Scientist: The target is MhqR, a bacterial HTH-type transcriptional regulator, and the binder is an 83-residue minibinder. Here are the two starting sequences.
Target sequence: MANEINCQGPAADVAARLMLALRRSSAVGVLHSQAVARRIGINASDLECLDLIVMGGPATAGEIGRRTGLTSGAVTGLIDRLERHGLVERTADARDRRKVLVRVREDRIDALAVHFEPMQRAMDALLARYDAGQLGLVADFIEQAIAIAAHRVAELNAGQ
Starting binder sequence: SDFREDLRELFRYLRRRYPGSFRILIESIRERERRGDFDLDSPESQAFIGRLIASLFPLSMRGNRRIRRFFRRNPDVQRAVFN

Predicted structure:
Amino acid sequence: MANEINCQGPAADVAARLMLALRRSSAVGVLHSQAVARRIGINASDLECLDLIVMGGPATAGEIGRRTGLTSGAVTGLIDRLERHGLVERTADARDRRKVLVRVREDRIDALAVHFEPMQRAMDALLARYDAGQLGLVADFIEQAIAIAAHRVAELNAGQ
Amino acid sequence: SDFREDLRELFRYLRRRYPGSFRILIESIRERERRGDFDLDSPESQAFIGRLIASLFPLSMRGNRRIRRFFRRNPDVQRAVFN
């Protein structure tokens, strides 16, 4: 109440709600990832990288570096931590023993599903409440907002 | 692996487990079909389906065995979606 902006007119009220919702959605997403990471016993950064390894399939450390954006030293540390937690394993290629593939341990990843399933079910129920036109409008807006933010990130990284 | 058979199997599961998200998935595919921009045998259409699945089930990707199996069995699609 005390922190709300008194916007004149219905369009300004809706716009203010939308902008606040976008900011809060981003913040809660970070908190959700951190909470899951705590339940698993790894840090949130490692969980994010694990997700990229899961989605991209078995890979060398070099390929993981490209997927994650991490330096080679940071990738080695990440793989070591994930292996210590029993989430990935290193395997030698039988035909080229110099080639080491990192692959997820599927049984351990299956156990992680319990932490994600309730959110997926809730979001599924939410999506069912809207028609395609409504969701298309929301998606269009969010995609444009992402493009604006991504452009600004690129400017900041270039020193602007 | 056979992309059509793998997709049929995954769709059967998603329809039962996540009917809300599944409805959106199907509507998106049908919209592209109506525009004439869809050929299920083309790599482009298969990548489009893969991106829809990854987008509609993002939390499930980390732990959902059926979605991971689908991508593992279709590595060209996996690479196109996840690099």
Which part of the target does the binder sit on?

Colleague: Mostly helical surface. One stretch of the target runs from Glu106 to Leu135 and mixes greasy residues (Ile109, Phe116, Met119, Leu127, Leu135) with acids (Glu106, Asp110, Glu117, Asp124). A second patch includes His32, Asp51, Val54 and Met55. The binder meets the acids with arginines and the greasy patches with residues such as Leu59 and Phe82. The structures are computed models, and whether a substitution helps or hurts is also a computed judgement, not a measurement.

Scientist: Start with Tyr18Asp. Tyr18 is in a binder loop, where it hydrogen-bonds to the target's Glu117 and packs against Glu117, Gln120, Arg121 and Asp124. What does aspartate do there?

Colleague: Predicted binding is weaker, so the starting design remains the reference. The model gives no reliable placement for Asp18, so its new contacts can't be read. A likely reason is the loss of the broad aromatic ring that covered those four residues.

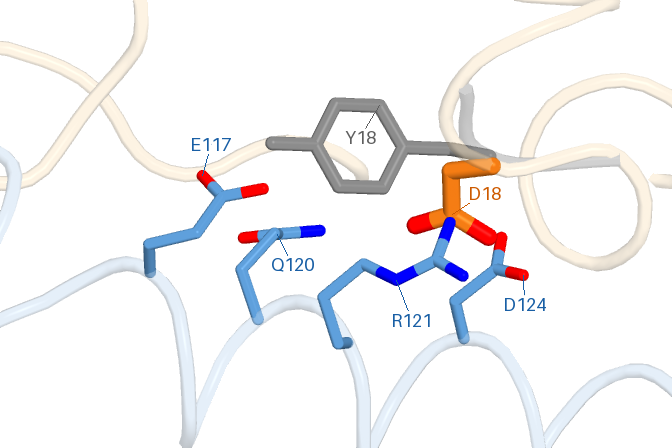
Tyr18Asp laid onto the earlier design's pose, with the old side chain in gray, the new one in orange and the target's Glu117, Gln120, Arg121 and Asp124 in blue. Here and below, any dashes link polar atoms that lie close in one sampled model; the discussion ignores those that don't recur across predictions.

Scientist: Next, a double variant: Arg23Glu with Arg68Phe. Arg23, on helix 2, hydrogen-bonds to the backbone of the target's Leu127 and Tyr130. Arg68, on helix 4, forms salt bridges with Glu106 and Asp110 and packs on Val54 and Ile109.

Colleague: It underperforms the reference in silico and is dropped. Neither new side chain has a dependable modelled position. Removing two positive charges from a binder facing an acidic surface may be the cause, but the pair can't be separated.

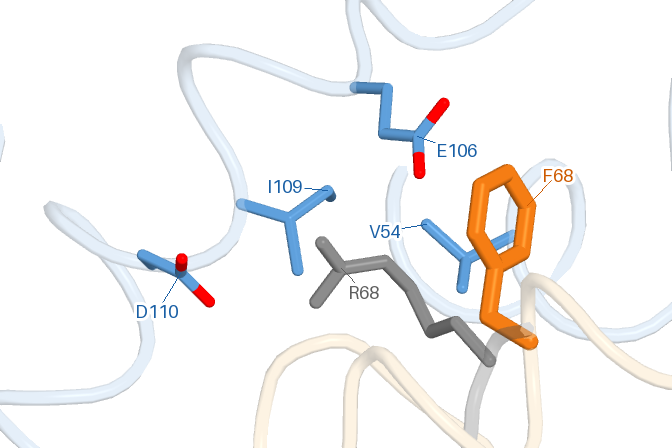
Arg68Phe beside the target's Val54, Glu106, Ile109 and Asp110.

Scientist: Then Ser21Tyr with Gln78Ser. Ser21 makes backbone and side-chain hydrogen bonds to Asp124, and Gln78, on helix 5, hydrogen-bonds to the backbone of Met55.

Colleague: The modelled interaction is essentially unchanged, so the reference stays. Tyr21 keeps the backbone hydrogen bond and packs on Asp124 and Leu127, while Ser78 makes no lasting contact. The binder's Met61 also gains packing on Asp51. Gains and losses may roughly cancel.

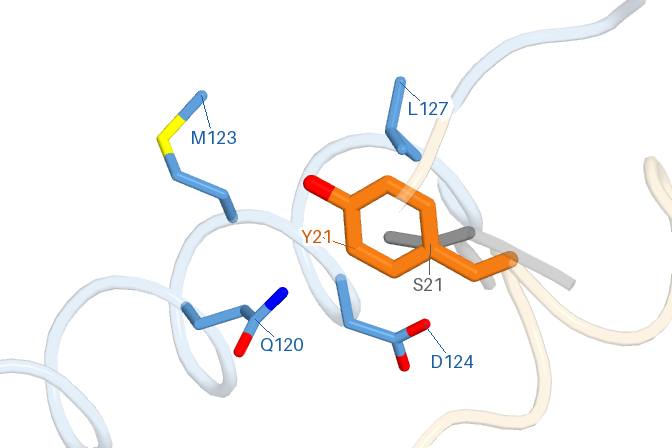
Ser21Tyr beside the target's Gln120, Met123, Asp124 and Leu127.

Scientist: Now Ile24Phe with Glu27Asp, both on helix 2. Ile24 packs on the target's Leu135, and Glu27 only grazes Ala132.

Colleague: This variant is predicted to bind better, and it becomes the reference. Phe24 packs on Leu127, Ala132 and Leu135, whereas Asp27 has no stable contact. The larger greasy side chain probably suits this apolar patch, though the two substitutions weren't tested apart.

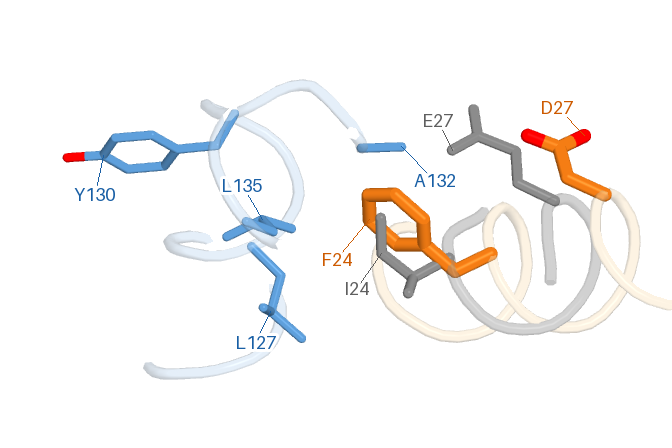
Ile24Phe and Glu27Asp beside the target's Leu127, Tyr130, Ala132 and Leu135.

Scientist: On that background, take Ser60Ala with Arg68His. Ser60 is a loop residue at the edge of Gln120, and Arg68 still has its salt bridges to Glu106 and Asp110 and its packing on Val54 and Ile109.

Colleague: Predicted binding is stronger again, and both changes carry forward. Ala60 packs on Gln120 and hydrogen-bonds to it through its backbone. His68 hydrogen-bonds to Glu106 and packs on Ile109. Nearby, the binder's Arg65 now forms a salt bridge with Asp110, which may make up for the charge lost at 68. Which substitution matters more is unknown.

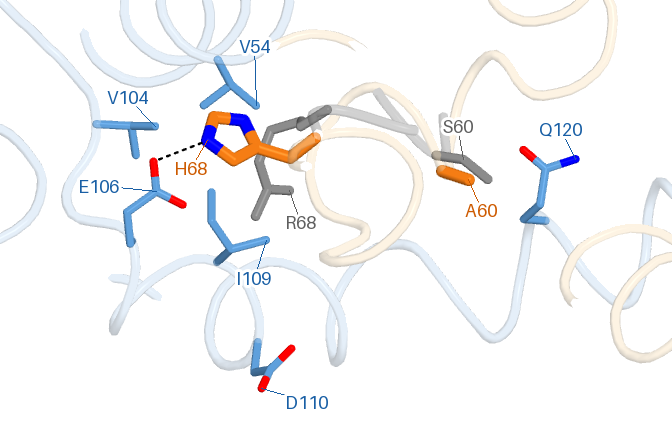
Arg68His and Ser60Ala beside the target's Val54, Val104, Glu106, Ile109, Asp110 and Gln120.

Scientist: What about Leu59Phe alone? Leu59, in the loop before helix 4, packs on Phe116, Met119 and Gln120, with a backbone hydrogen bond to Gln120.

Colleague: It outperforms the reference in silico by a wide margin and replaces it. Phe59 keeps the backbone hydrogen bond and packs on His32, Met119, Gln120 and Met123. The bigger aromatic side chain probably covers more of this mostly greasy surface.

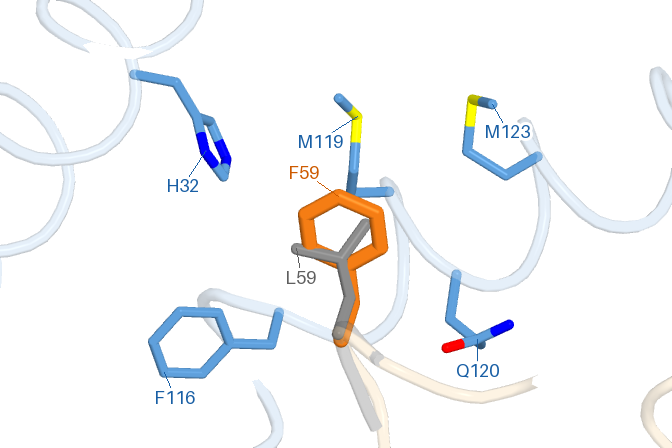
Leu59Phe beside the target's His32, Phe116, Met119, Gln120 and Met123.

Scientist: Then test that position with the opposite chemistry: Phe59Asp, small and charged in place of that aromatic ring.

Colleague: Predicted binding is about equal, so Phe59 stays in the reference. Asp59 retains the backbone hydrogen bond and packs on Phe116, Met119 and Gln120. The contacts don't explain why so different a side chain does as well, which weakens any claim that an aromatic is essential here.

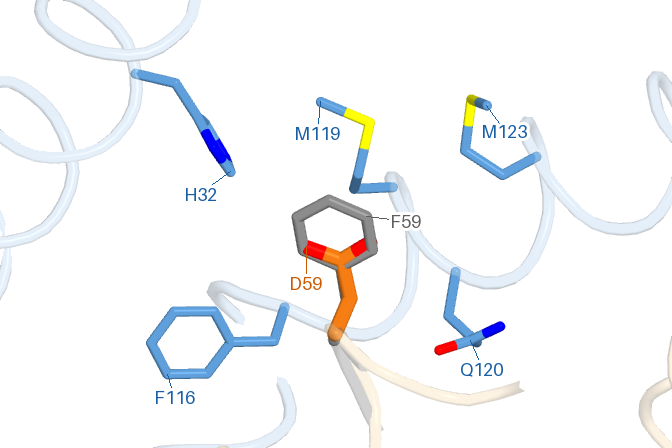
Phe59Asp beside the target's His32, Phe116, Met119, Gln120 and Met123.

Scientist: Consider Tyr18Arg with Phe24Tyr. Tyr18 has its original contacts, and Phe24 now packs on Leu127, Asp131, Ala132 and Leu135.

Colleague: This variant is predicted to bind much worse, and the reference is kept. The model can't place either new residue with confidence. Losing the ring at 18 may contribute, as might the added polar hydroxyl at 24, but the pair leaves that open.

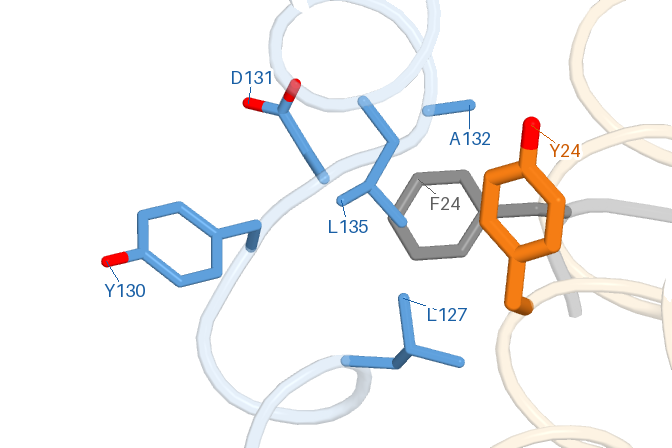
Phe24Tyr beside the target's Leu127, Tyr130, Asp131, Ala132 and Leu135.

Scientist: Another pair: Pro19Asp with Met61Tyr. Pro19, at the start of helix 2, lies at the margin of Asp124, and Met61 packs on Met55.

Colleague: The modelled interaction gets far weaker, so neither is adopted. No trustworthy contacts emerge for Asp19 or Tyr61. Asp19 would bring a negative charge close to the target's Asp124, a plausible problem, but Met61Tyr could share the blame.

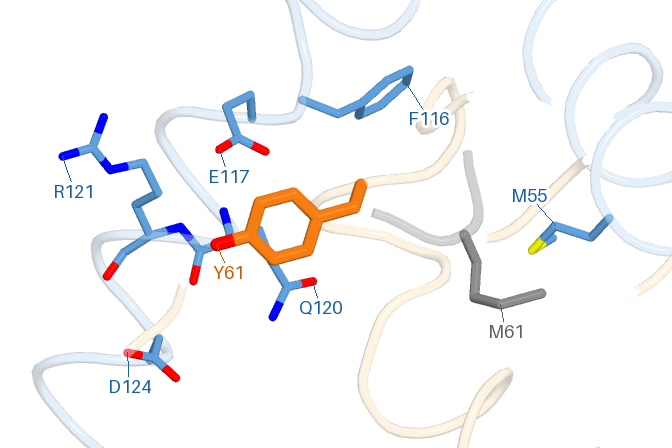
Met61Tyr laid onto the earlier design's pose, with the target's Met55, Phe116, Glu117, Gln120, Arg121 and Asp124.

Scientist: Does Pro19Asn, by itself and without the charge, behave differently?

Colleague: No, predicted binding is again much weaker, and Pro19 stays. Asn19 has no clear modelled placement either. Because this substitution is neutral and stands alone, charge can't be the whole story. Proline's rigidity may help hold the backbone here.

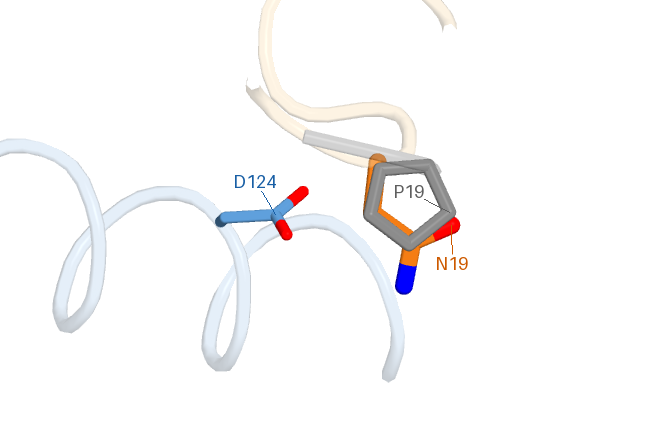
Pro19Asn beside the target's Asp124.

Scientist: Next, Tyr18Asn with Arg72His. Tyr18 packs and hydrogen-bonds as before, while Arg72, on helix 4, forms a salt bridge with Glu106.

Colleague: It is predicted to bind worse than the reference, which stands. Asn18 packs only on Asp124, His72 holds no steady contact, and Phe24 loses its packing on Ala132. The smaller, ringless side chain at 18 probably covers too little, though the lost salt bridge could matter too.

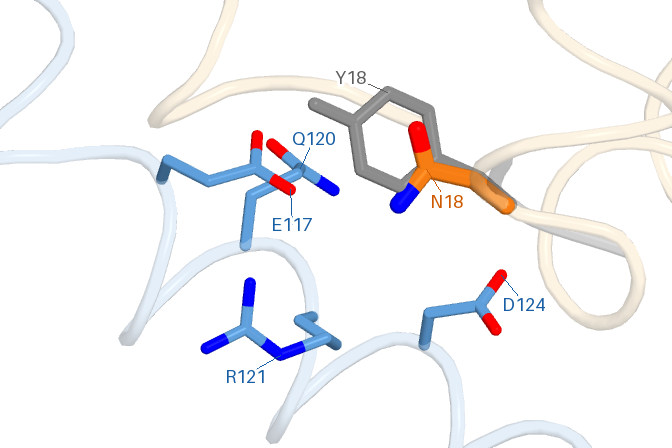
Tyr18Asn beside the target's Glu117, Gln120, Arg121 and Asp124.

Scientist: Arg23Lys keeps the positive charge. In the reference, Arg23 hydrogen-bonds to the backbone of Tyr130.

Colleague: Predicted binding barely moves, so Arg23 is retained. Lys23 shows no stable contact, which suggests that this hydrogen bond adds little, or that keeping the charge is enough.

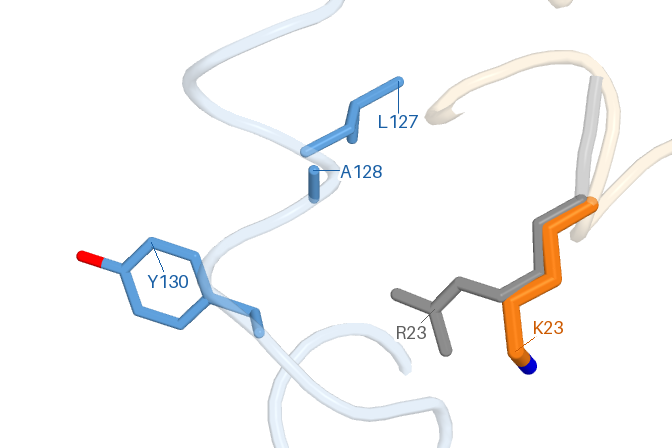
Arg23Lys beside the target's Leu127, Ala128 and Tyr130.

Scientist: Now two acids at once: Ser21Asp and Phe59Glu. Ser21 hydrogen-bonds to Asp124, and Phe59 packs on His32, Met119, Gln120 and Met123.

Colleague: The variant falls far behind the reference in silico and is set aside. Neither acid has a position the model can support. Asp21 would face the target's Asp124, so like-charge repulsion is a fair suspicion, but Phe59Glu isn't ruled out.

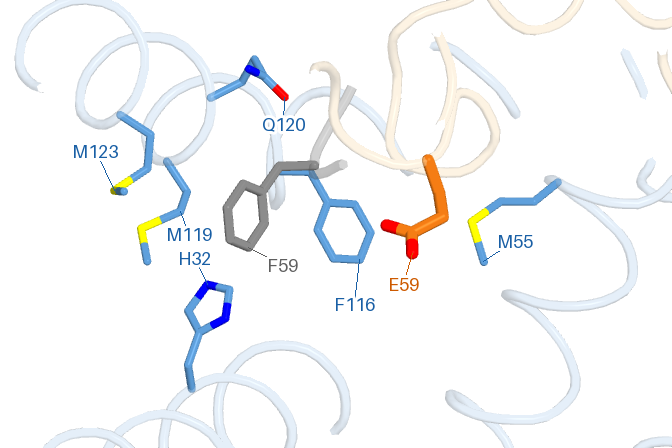
Phe59Glu laid onto the earlier design's pose, with the target's His32, Met55, Phe116, Met119, Gln120 and Met123.

Scientist: Asn64Lys puts a positive charge in the loop near Glu117. Asn64 itself only skims Ile109, Ala113 and Glu117.

Colleague: Predicted binding is much weaker, so Asn64 remains. Yet Lys64 does form a salt bridge with Glu117, and Leu56 gains a backbone hydrogen bond to Gln120. The listed contacts don't account for the loss.

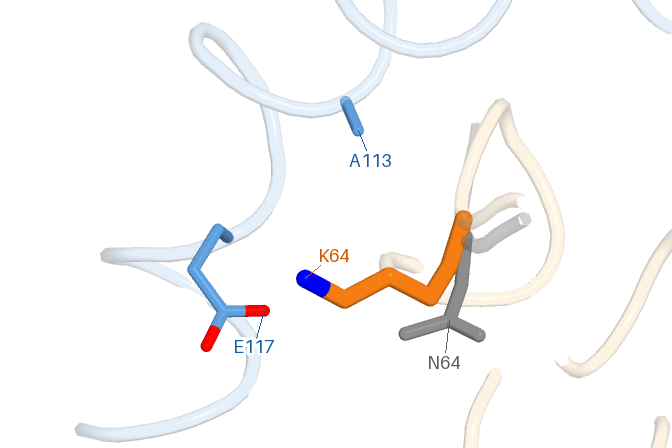
Asn64Lys beside the target's Ala113 and Glu117.

Scientist: And Leu56Tyr with Pro58Leu? Both residues lie close to Gln120 without much contact.

Colleague: That pair is predicted to bind far worse and isn't carried forward. Tyr56 and Leu58 each gain a backbone hydrogen bond to Gln120, so the contacts again leave the result unexplained.

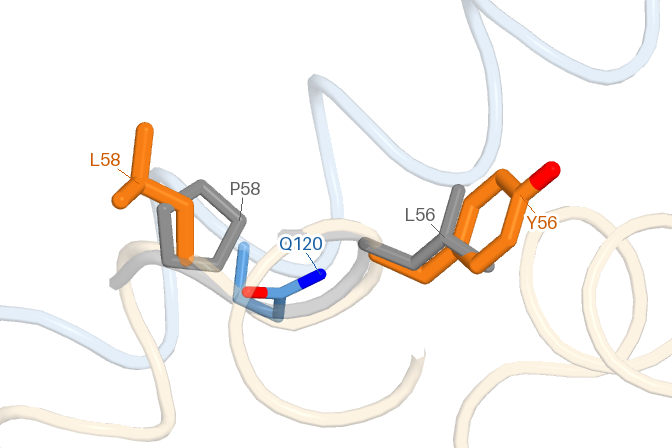
Leu56Tyr and Pro58Leu beside the target's Gln120.

Scientist: At the far end, Phe82Ile. Phe82, on helix 5, packs on Met55 and Gly56.

Colleague: The modelled interaction holds level, and Phe82 is kept. Ile82 packs on Gly56 and Arg67, while Gln78 hydrogen-bonds to the backbone of Val54 and packs on Met55. A greasy side chain of either shape seems to serve.

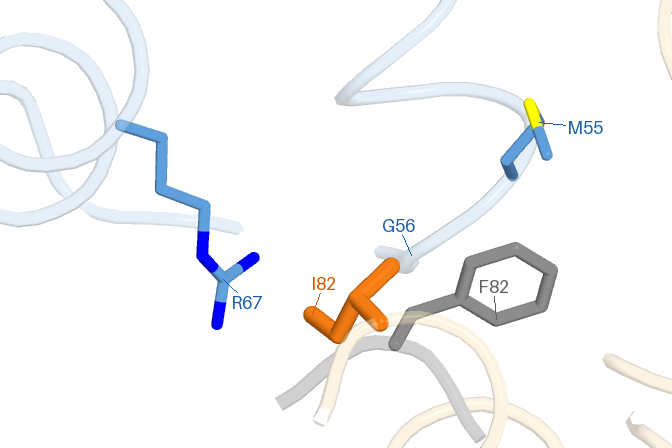
Phe82Ile beside the target's Met55, Gly56 and Arg67.

Scientist: Last, Gly63Arg. Gly63 sits in the loop just short of Val54, Ile109, Leu112 and Ala113.

Colleague: Predicted binding is far weaker, so Gly63 stays. Arg63 packs on Leu50, Leu112, Ala113 and Phe116 and forms a salt bridge with Asp51, and Arg65 packs on Asp110. Despite those gains, a bulky side chain may simply be too large for this spot.

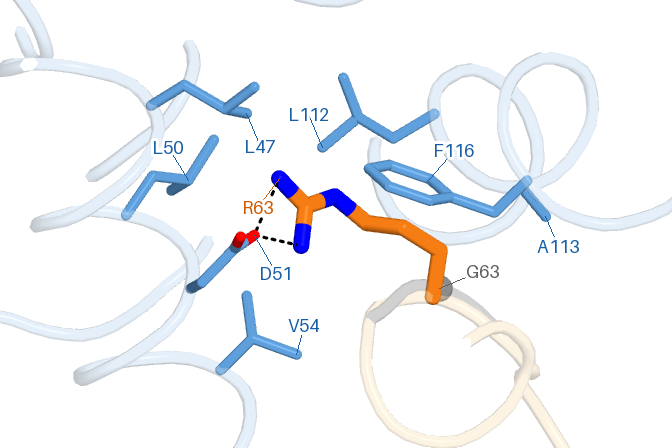
Gly63Arg beside the target's Leu47, Leu50, Asp51, Val54, Leu112, Ala113 and Phe116.

Scientist: So which design leads overall?

Colleague: The one reached with Leu59Phe, which also carries Ile24Phe, Glu27Asp, Ser60Ala and Arg68His. Its predicted binding is far stronger than the starting design's.
Final binder sequence: SDFREDLRELFRYLRRRYPGSFRFLIDSIRERERRGDFDLDSPESQAFIGRLIASLFPFAMRGNRRIHRFFRRNPDVQRAVFN

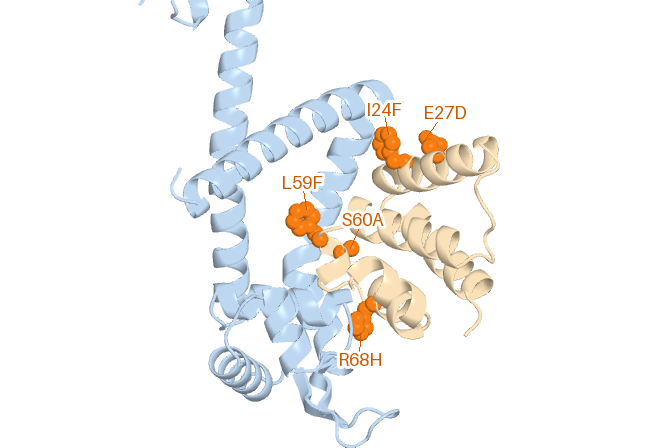
The whole final complex, with the target in pale blue, the binder in pale orange and the side chains that differ from the start as orange spheres.

Scientist: What does this target want from a binder?

Colleague: The predictions favor a tyrosine at 18, over Glu117 to Asp124: every replacement scores worse, though only aspartate was tried alone. At 24, they favor a large greasy side chain against Leu127, Ala132 and Leu135, with the caveat that its gain came alongside Glu27Asp. Phenylalanine at 59 is a large improvement over leucine, but aspartate matches it, so the need there is unsettled. At 82, phenylalanine and isoleucine both serve.

For the acidic patches, arginines at 17, 62, 65 and 72 form salt bridges in the final model. Position 23 accepts arginine or lysine, and histidine at 68 fits in a variant that improved together with Ser60Ala.

The predictions advise against replacing Pro19, adding bulk at Gly63 or putting lysine at Asn64. They also give reason for caution about acids facing Asp124 and about changing Leu56 and Pro58 together. A new salt bridge or hydrogen bond is no guarantee: several variants gain one and are still predicted to bind far worse.